Side-chain replacements in a minibinder for an HxlR family regulator

The target is a DNA-binding transcriptional regulator of the HxlR family, from Halobacteria. The site is a mostly helical surface, with a hydrophobic patch, a short loop beside it and charged residues around the edges. The binder is a helical miniprotein of 65 residues. Every structure and binding effect here is a computed prediction, not a measurement.

Target sequence: MSKSDRAETQHNHRMSTVFSLLGKAHTLAILKEFVLDDDAPIRFGELEDELDISPNTLSRRLDELVEAGFLERTQYDEIPPRVEYEMTQMLNDLEPMFRELDEWMDRYCSE

Starting binder: SEEEEEEDLSEEEREENRRYRRRNAPYILALARLVARRILRRGGDPSLARRILQAGIDFYREAMQ

In the starting model, binder helix 2 runs from the target's loop, K24 to H26, across target L28 and F19 to M97 and L101. Binder helix 3 covers target M15 and F19, while binder E5, E13 and R37 form salt bridges with target K24, R60 and E100, respectively. Each round makes replacements in the incumbent, the best binder so far, and is judged against it.

Round 1: What does Y20R+L34Q+G56V do to the starting binder?

Result: The variant is much less likely to bind, by the model. In the incumbent, Y20 rests on target A25 and H26, L34 lies against target M97 and E100, and G56 grazes target F19. The variant has no reliable pose. Lost hydrophobic packing or crowding by the valine could be responsible, but the three replacements cannot be separated.

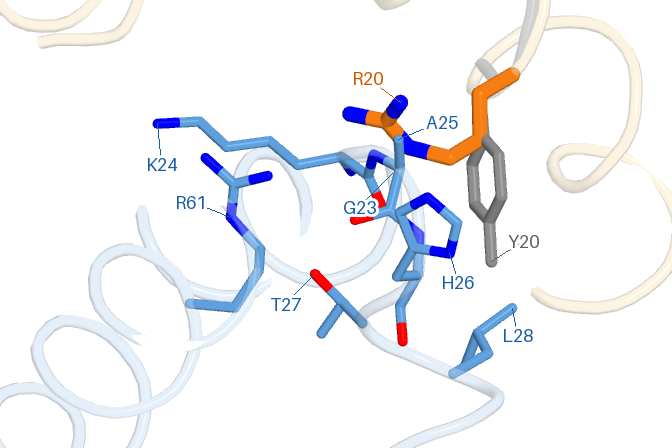
Y20R laid onto the incumbent's pose near target A25 and H26, with the old side chain gray, the new one orange and target residues blue. Only one of the repeated predictions is pictured each time, with dashes for its possible hydrogen bonds; the text counts only contacts that most of the models share.

Round 2: How does E7A+N24H+I52V fare?

Result: It is predicted to bind better and becomes the incumbent. Binder position 7, in a loop, has no lasting target contact with either side chain. Histidine at 24 meets target L28 as asparagine does, and the smaller valine at 52 stays on target M15. These unchanged partners do not explain the gain.

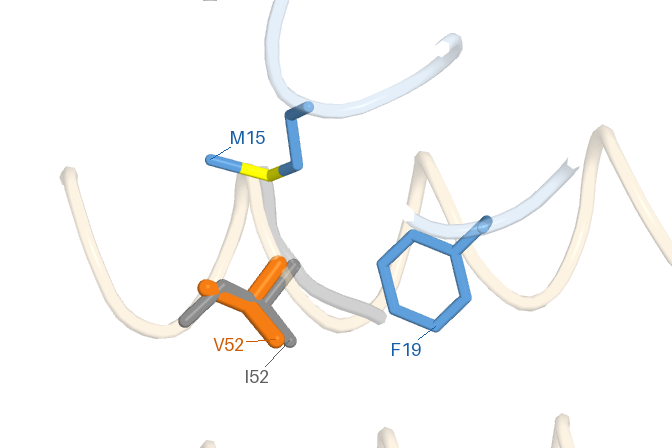
I52V beside target M15 and F19.

Round 3: What happens with R21Y+F59S?

Result: The pair is predicted to destabilize the complex greatly. Binder R21 only brushes target G23, whereas F59, on helix 3, covers target F19, S20 and G23. Serine cannot fill the space of a phenyl ring, which makes F59S the likelier cause, although the variant yields no dependable structure to check.

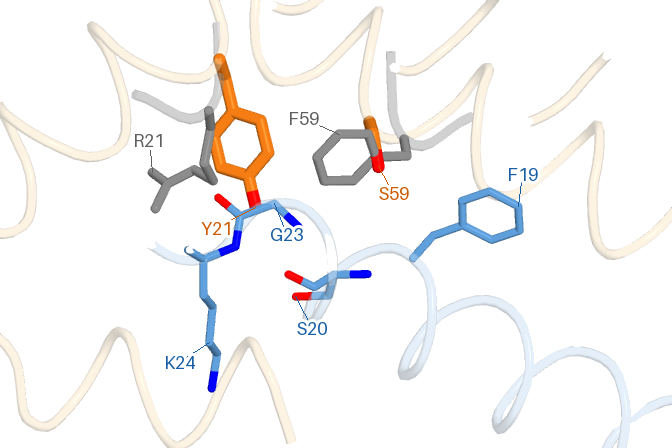
R21Y+F59S laid onto the incumbent's pose, with target F19, S20, G23 and K24.

Round 4: What is the effect of E2F, on helix 1?

Result: This binder is more likely to bind, by the model, and F2 is carried forward. The glutamate has no regular partner, but the phenylalanine settles against target S20. Binder E5 also gains a hydrogen bond to that serine, and binder Y27 trades target M105 for F98. The ring may help seat helix 1 against the target.

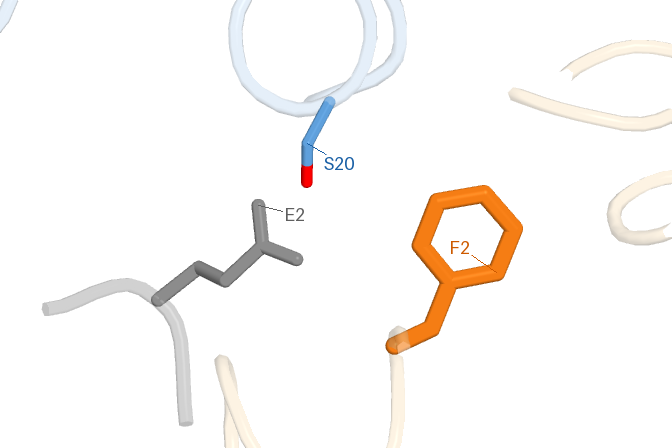
E2F beside target S20, with the old binder laid onto the new pose.

Round 5: How does Y27F, on helix 2, compare?

Result: It is predicted to bind worse, so tyrosine stays. Phenylalanine still touches target L28, F98 and L101, but loses the hydrogen bond to target D102 and the contact with target K32. Binder R37 also loses its salt bridge. Since only a hydroxyl is removed, the position appears to favor a ring with a polar tip.

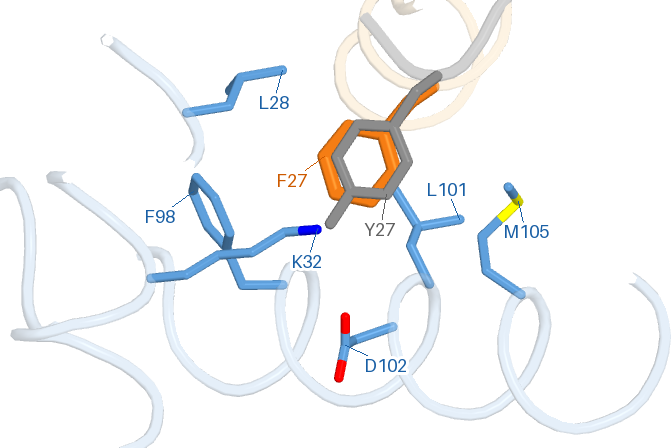
Y27F among target L28, K32, F98, L101 and D102.

Round 6: What comes of Y20R+H24K?

Result: Predicted binding is far worse. In the incumbent, Y20 lies along target G23 to H26 and hydrogen bonds to the backbone of target L28, a residue that binder H24 also touches. The model cannot place the variant with confidence. Two flexible cations are probably poor substitutes for these rings, though neither is tested alone.

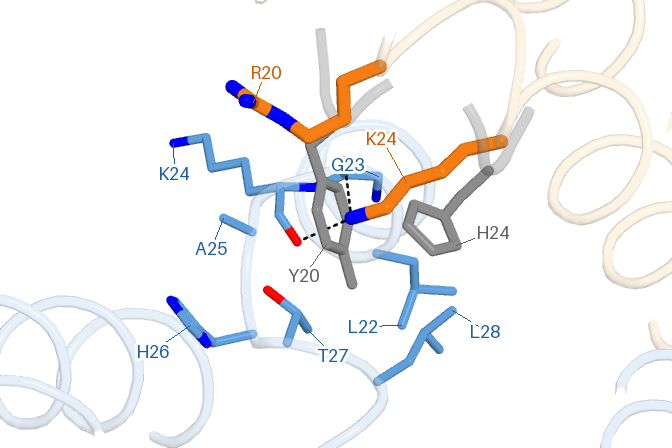
Y20R+H24K along target residues L22 to L28.

Round 7: What does F59Y do on helix 3?

Result: The model makes this variant much less likely to bind. Binder F59 sits against target F19 and G23, and with tyrosine no convincing pose emerges. Glycine lets a ring approach the backbone closely, so there may be neither room nor a polar partner for the added hydroxyl.

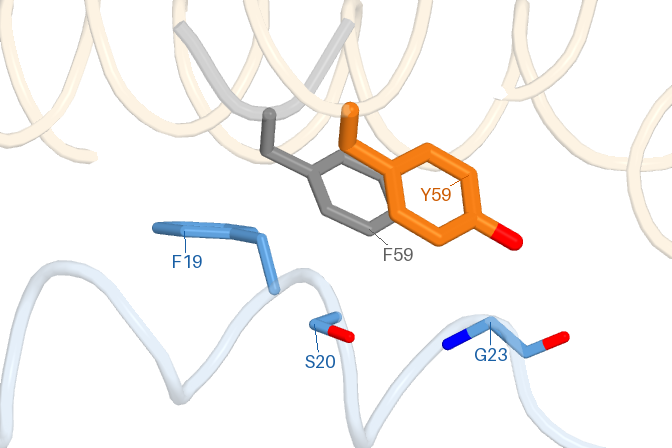
F59Y facing target F19, S20 and G23.

Round 8: How does the binder respond to F2S+E6D+A7E?

Result: The set is predicted to destabilize the complex and is dropped. Serine gives up the ring's contact with target S20, aspartate loses a faint touch on target K24, and position 7 remains out of contact. The hydrogen bond from binder E5 to target S20 and the salt bridge from binder E13 to target R60 also go. Helix 1 may be less well seated, but no single replacement can be blamed.

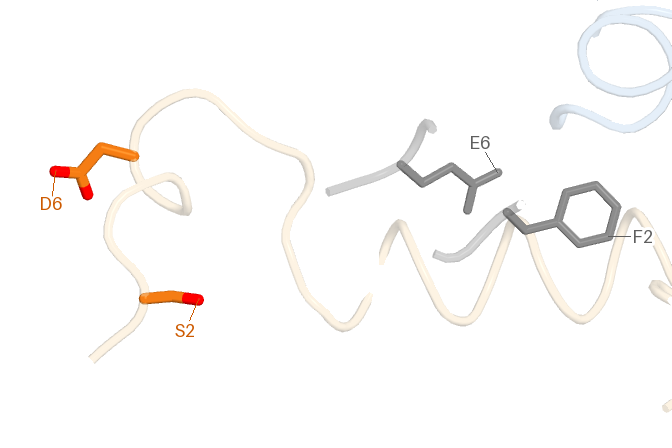
F2S+E6D, with the old binder laid onto the new pose and no target residue close enough to draw.

Round 9: What about Y20M alone?

Result: It is predicted to bind much worse, with no trustworthy pose. Methionine is hydrophobic, but has neither the flat ring that lines the target's loop nor the hydroxyl that reaches the backbone of target L28. Hydrophobicity alone seems insufficient here.

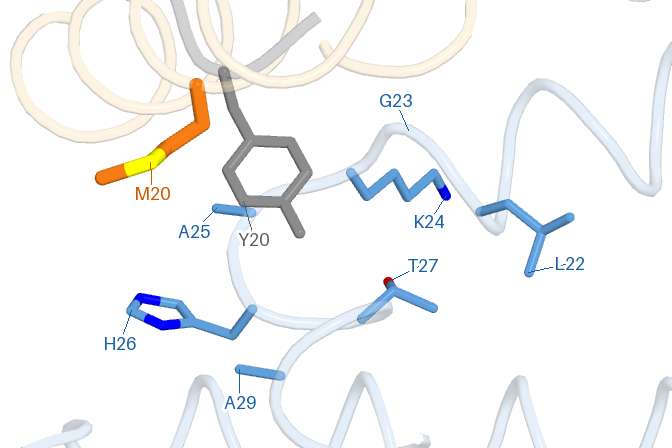
Y20M beside target G23, K24, A25 and H26.

Round 10: Where does Y27A+I28F+F59I lead?

Result: The model predicts a severely destabilized complex and finds no settled arrangement. Alanine removes the ring and hydroxyl that meet target L101 and D102. Phenylalanine adds bulk where binder I28 fits among target F19, L22 and L28, and isoleucine puts a branched chain where a ring faces target G23. Any of these could spoil the fit.

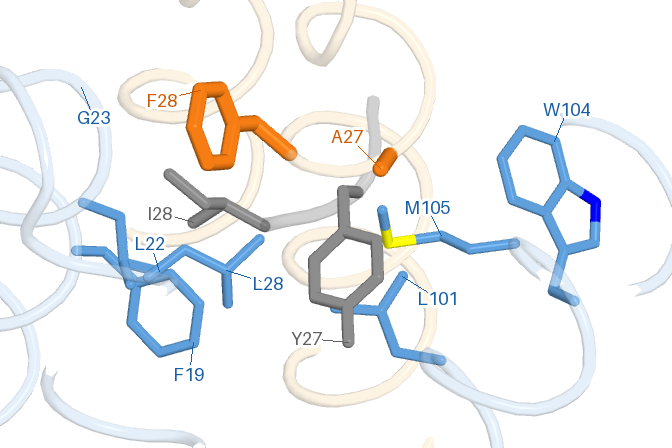
Y27A+I28F with target F19, L22, L28 and L101.

Round 11: What does V52I, a return to the starting residue, change?

Result: Predicted binding is about the same, and the incumbent keeps valine. Both side chains rest on target M15, so the extra carbon seems unimportant. This suggests that the gain in round 2 owes more to E7A, N24H or both.

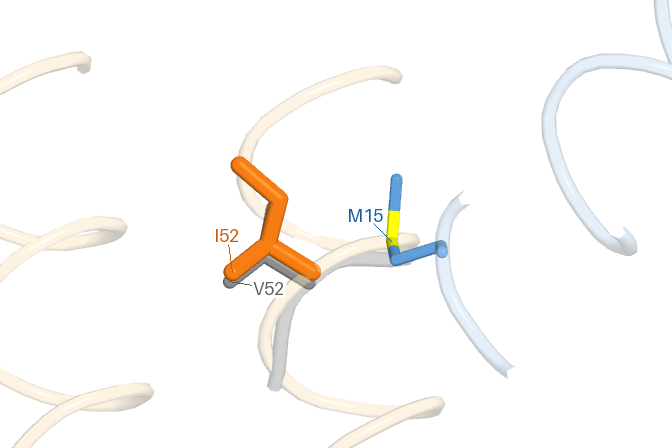
V52I next to target M15.

Round 12: How does F2E+V35P turn out?

Result: The variant is far less likely to bind, by the model, and its pose is uncertain. It removes the ring on target S20 and puts proline where binder V35 meets target M97. Proline cannot donate a backbone hydrogen bond, so it may distort helix 2, on top of the cost of undoing round 4.

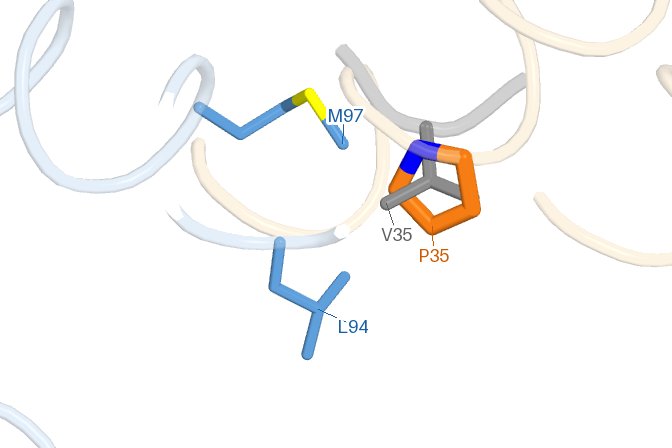
V35P laid onto the incumbent's pose, near target L94 and M97.

Round 13: What follows from the charge reversal E62R?

Result: It is predicted to stabilize the complex and joins the incumbent. The glutamate on helix 3 makes no sustained contact, while arginine just reaches target S16 and S20. Its length or the shift in charge may help, but such light contacts explain little.

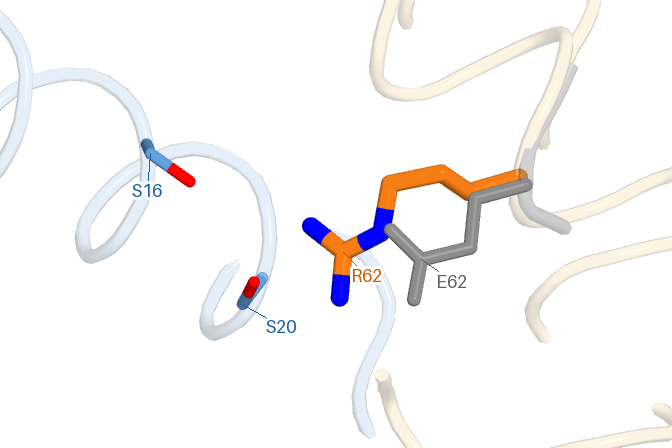
E62R near target S16 and S20.

Round 14: How does Y27M perform?

Result: The variant is predicted to bind worse. Methionine touches target L28, L101 and M105, but loses target K32, F98 and the hydrogen bond to D102. Nearby binder A30 and L31 also lose some packing. As in round 5, a purely nonpolar side chain seems to do only part of tyrosine's job.

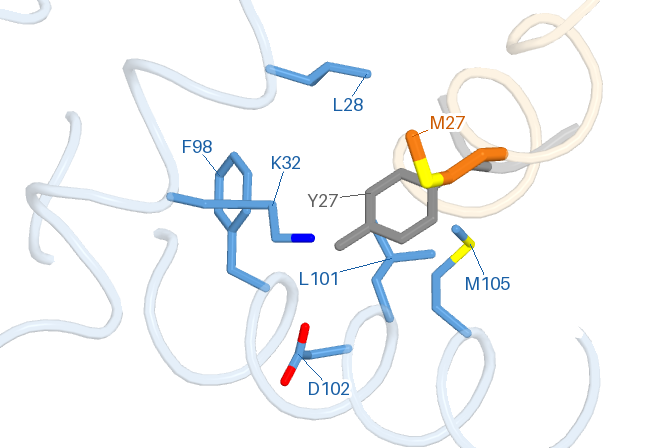
Y27M among target L28, K32, F98, L101, D102 and M105.

Round 15: What does E6D do by itself?

Result: It leaves the binder less likely to bind, by the model. Aspartate keeps the charge but is one carbon shorter, and the slight contact with target K24 disappears. Binder F2 also leaves target S20, and binder N17 leaves target K24. Reach seems to matter, and this replacement may account for some of the loss in round 8.

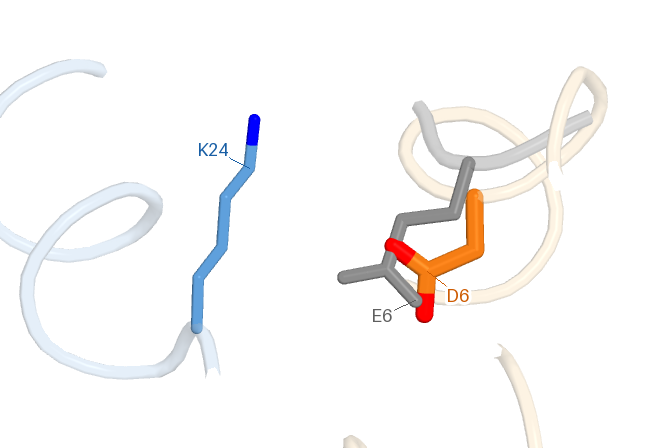
E6D near target K24.

Round 16: What is the outcome of E16L+R38D, both on helix 2?

Result: The pair is predicted to bind better, and both are kept. Leucine stays on target A25 but gives up the glutamate's hydrogen bond to target H26. Aspartate touches target M97 as arginine does, while binder V35 loses that contact. Leucine may suit the alanine's methyl group, but the contacts do not clearly explain the gain or assign it to either replacement.

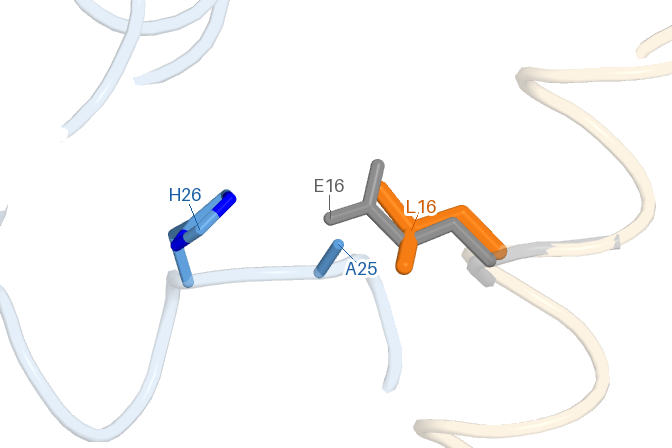
E16L beside target A25 and H26.

Round 17: How does Y20L affect the complex?

Result: It is predicted to destabilize it greatly, leaving no reliable pose. The incumbent's tyrosine lines target G23 to H26 and hydrogen bonds to the backbone of target T27 and L28. Leucine, like methionine, probably lacks both the shape and the polar group this spot needs.

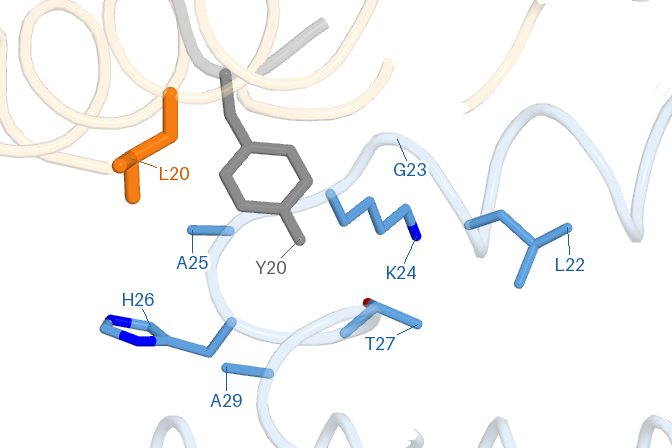
Y20L along target G23 to T27.

Round 18: What happens with L34K?

Result: The binder is predicted to bind worse, so leucine remains. Lysine keeps the contacts with target M97, E100 and L101 and even adds a salt bridge to E100. However, binder Y20 loses target G23, K24 and its hydrogen bond to target L28. The new charge pair may not repay the cost of placing lysine by a hydrophobic patch and loosening the hold on the loop.

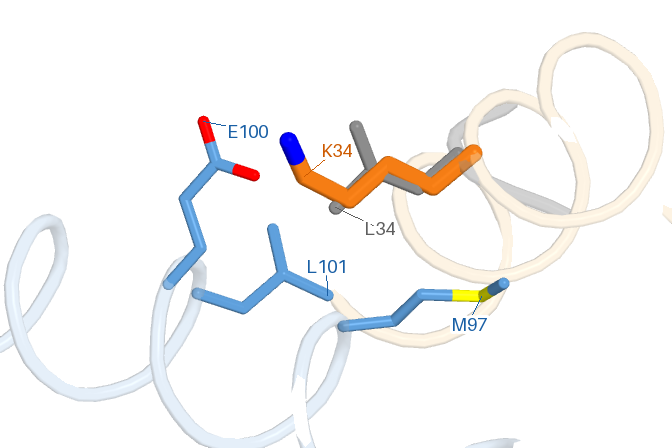
L34K against target M97, E100 and L101.

Round 19: What does R21N+L31E do?

Result: Binding becomes much less likely, by the model, which cannot position the variant reliably. In the incumbent, R21 leans on target G23 and L31 nestles among target M97, F98 and L101. Burying a carboxylate there is plausibly the larger cost, though the pair is only tested together.

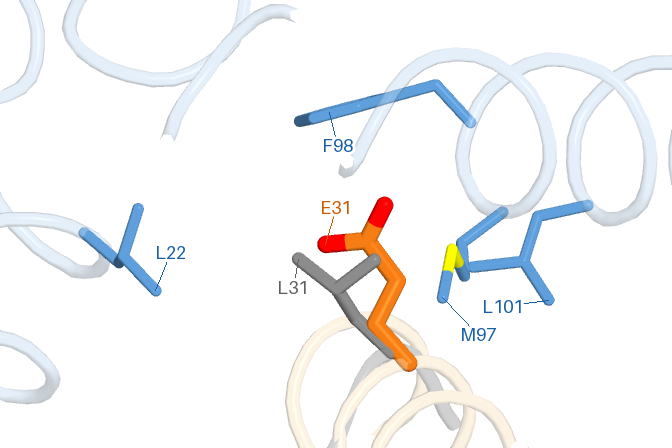
L31E laid onto the incumbent's pose, among target L22, M97, F98 and L101.

The best design overall is the incumbent from round 16. It carries E2F+E7A+E16L+N24H+R38D+I52V+E62R and is predicted to bind far better than the start, with a confidently modelled interface.

Final binder: SFEEEEADLSEEERELNRRYRRRHAPYILALARLVARDILRRGGDPSLARRVLQAGIDFYRRAMQ

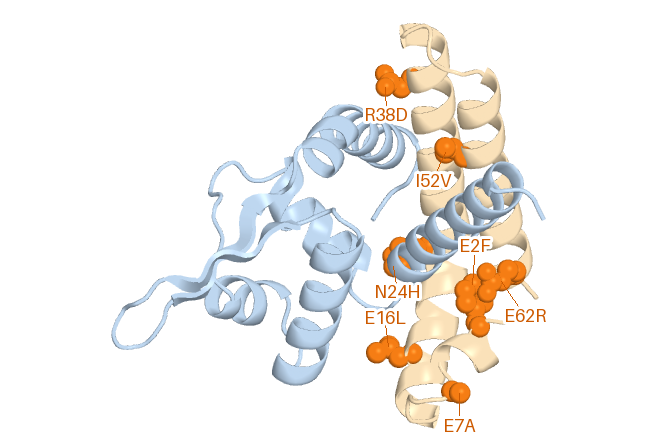
The whole final complex, with the target pale blue, the binder pale orange and the side chains that differ from the start as orange spheres.

Against this target, the predictions favor three aromatic anchors on the binder: tyrosine at 20 to line the target's loop and bond to the adjoining backbone, tyrosine at 27 to span hydrophobic residues and reach target D102, and phenylalanine at 59 against target F19 and G23. Aliphatic side chains at binder 28, 31 and 34 cover the hydrophobic patch, and valine or isoleucine serves at 52. At the edges, the predictions favor binder F2, E6 and R62, along with L16 and D38 as a pair.

They disfavor swapping out the anchors, even when the difference is a single hydroxyl, as well as shortening binder E6 or putting lysine at 34. Less certainly, because these come only in combinations, they also argue against a charge at 31 and a proline within helix 2.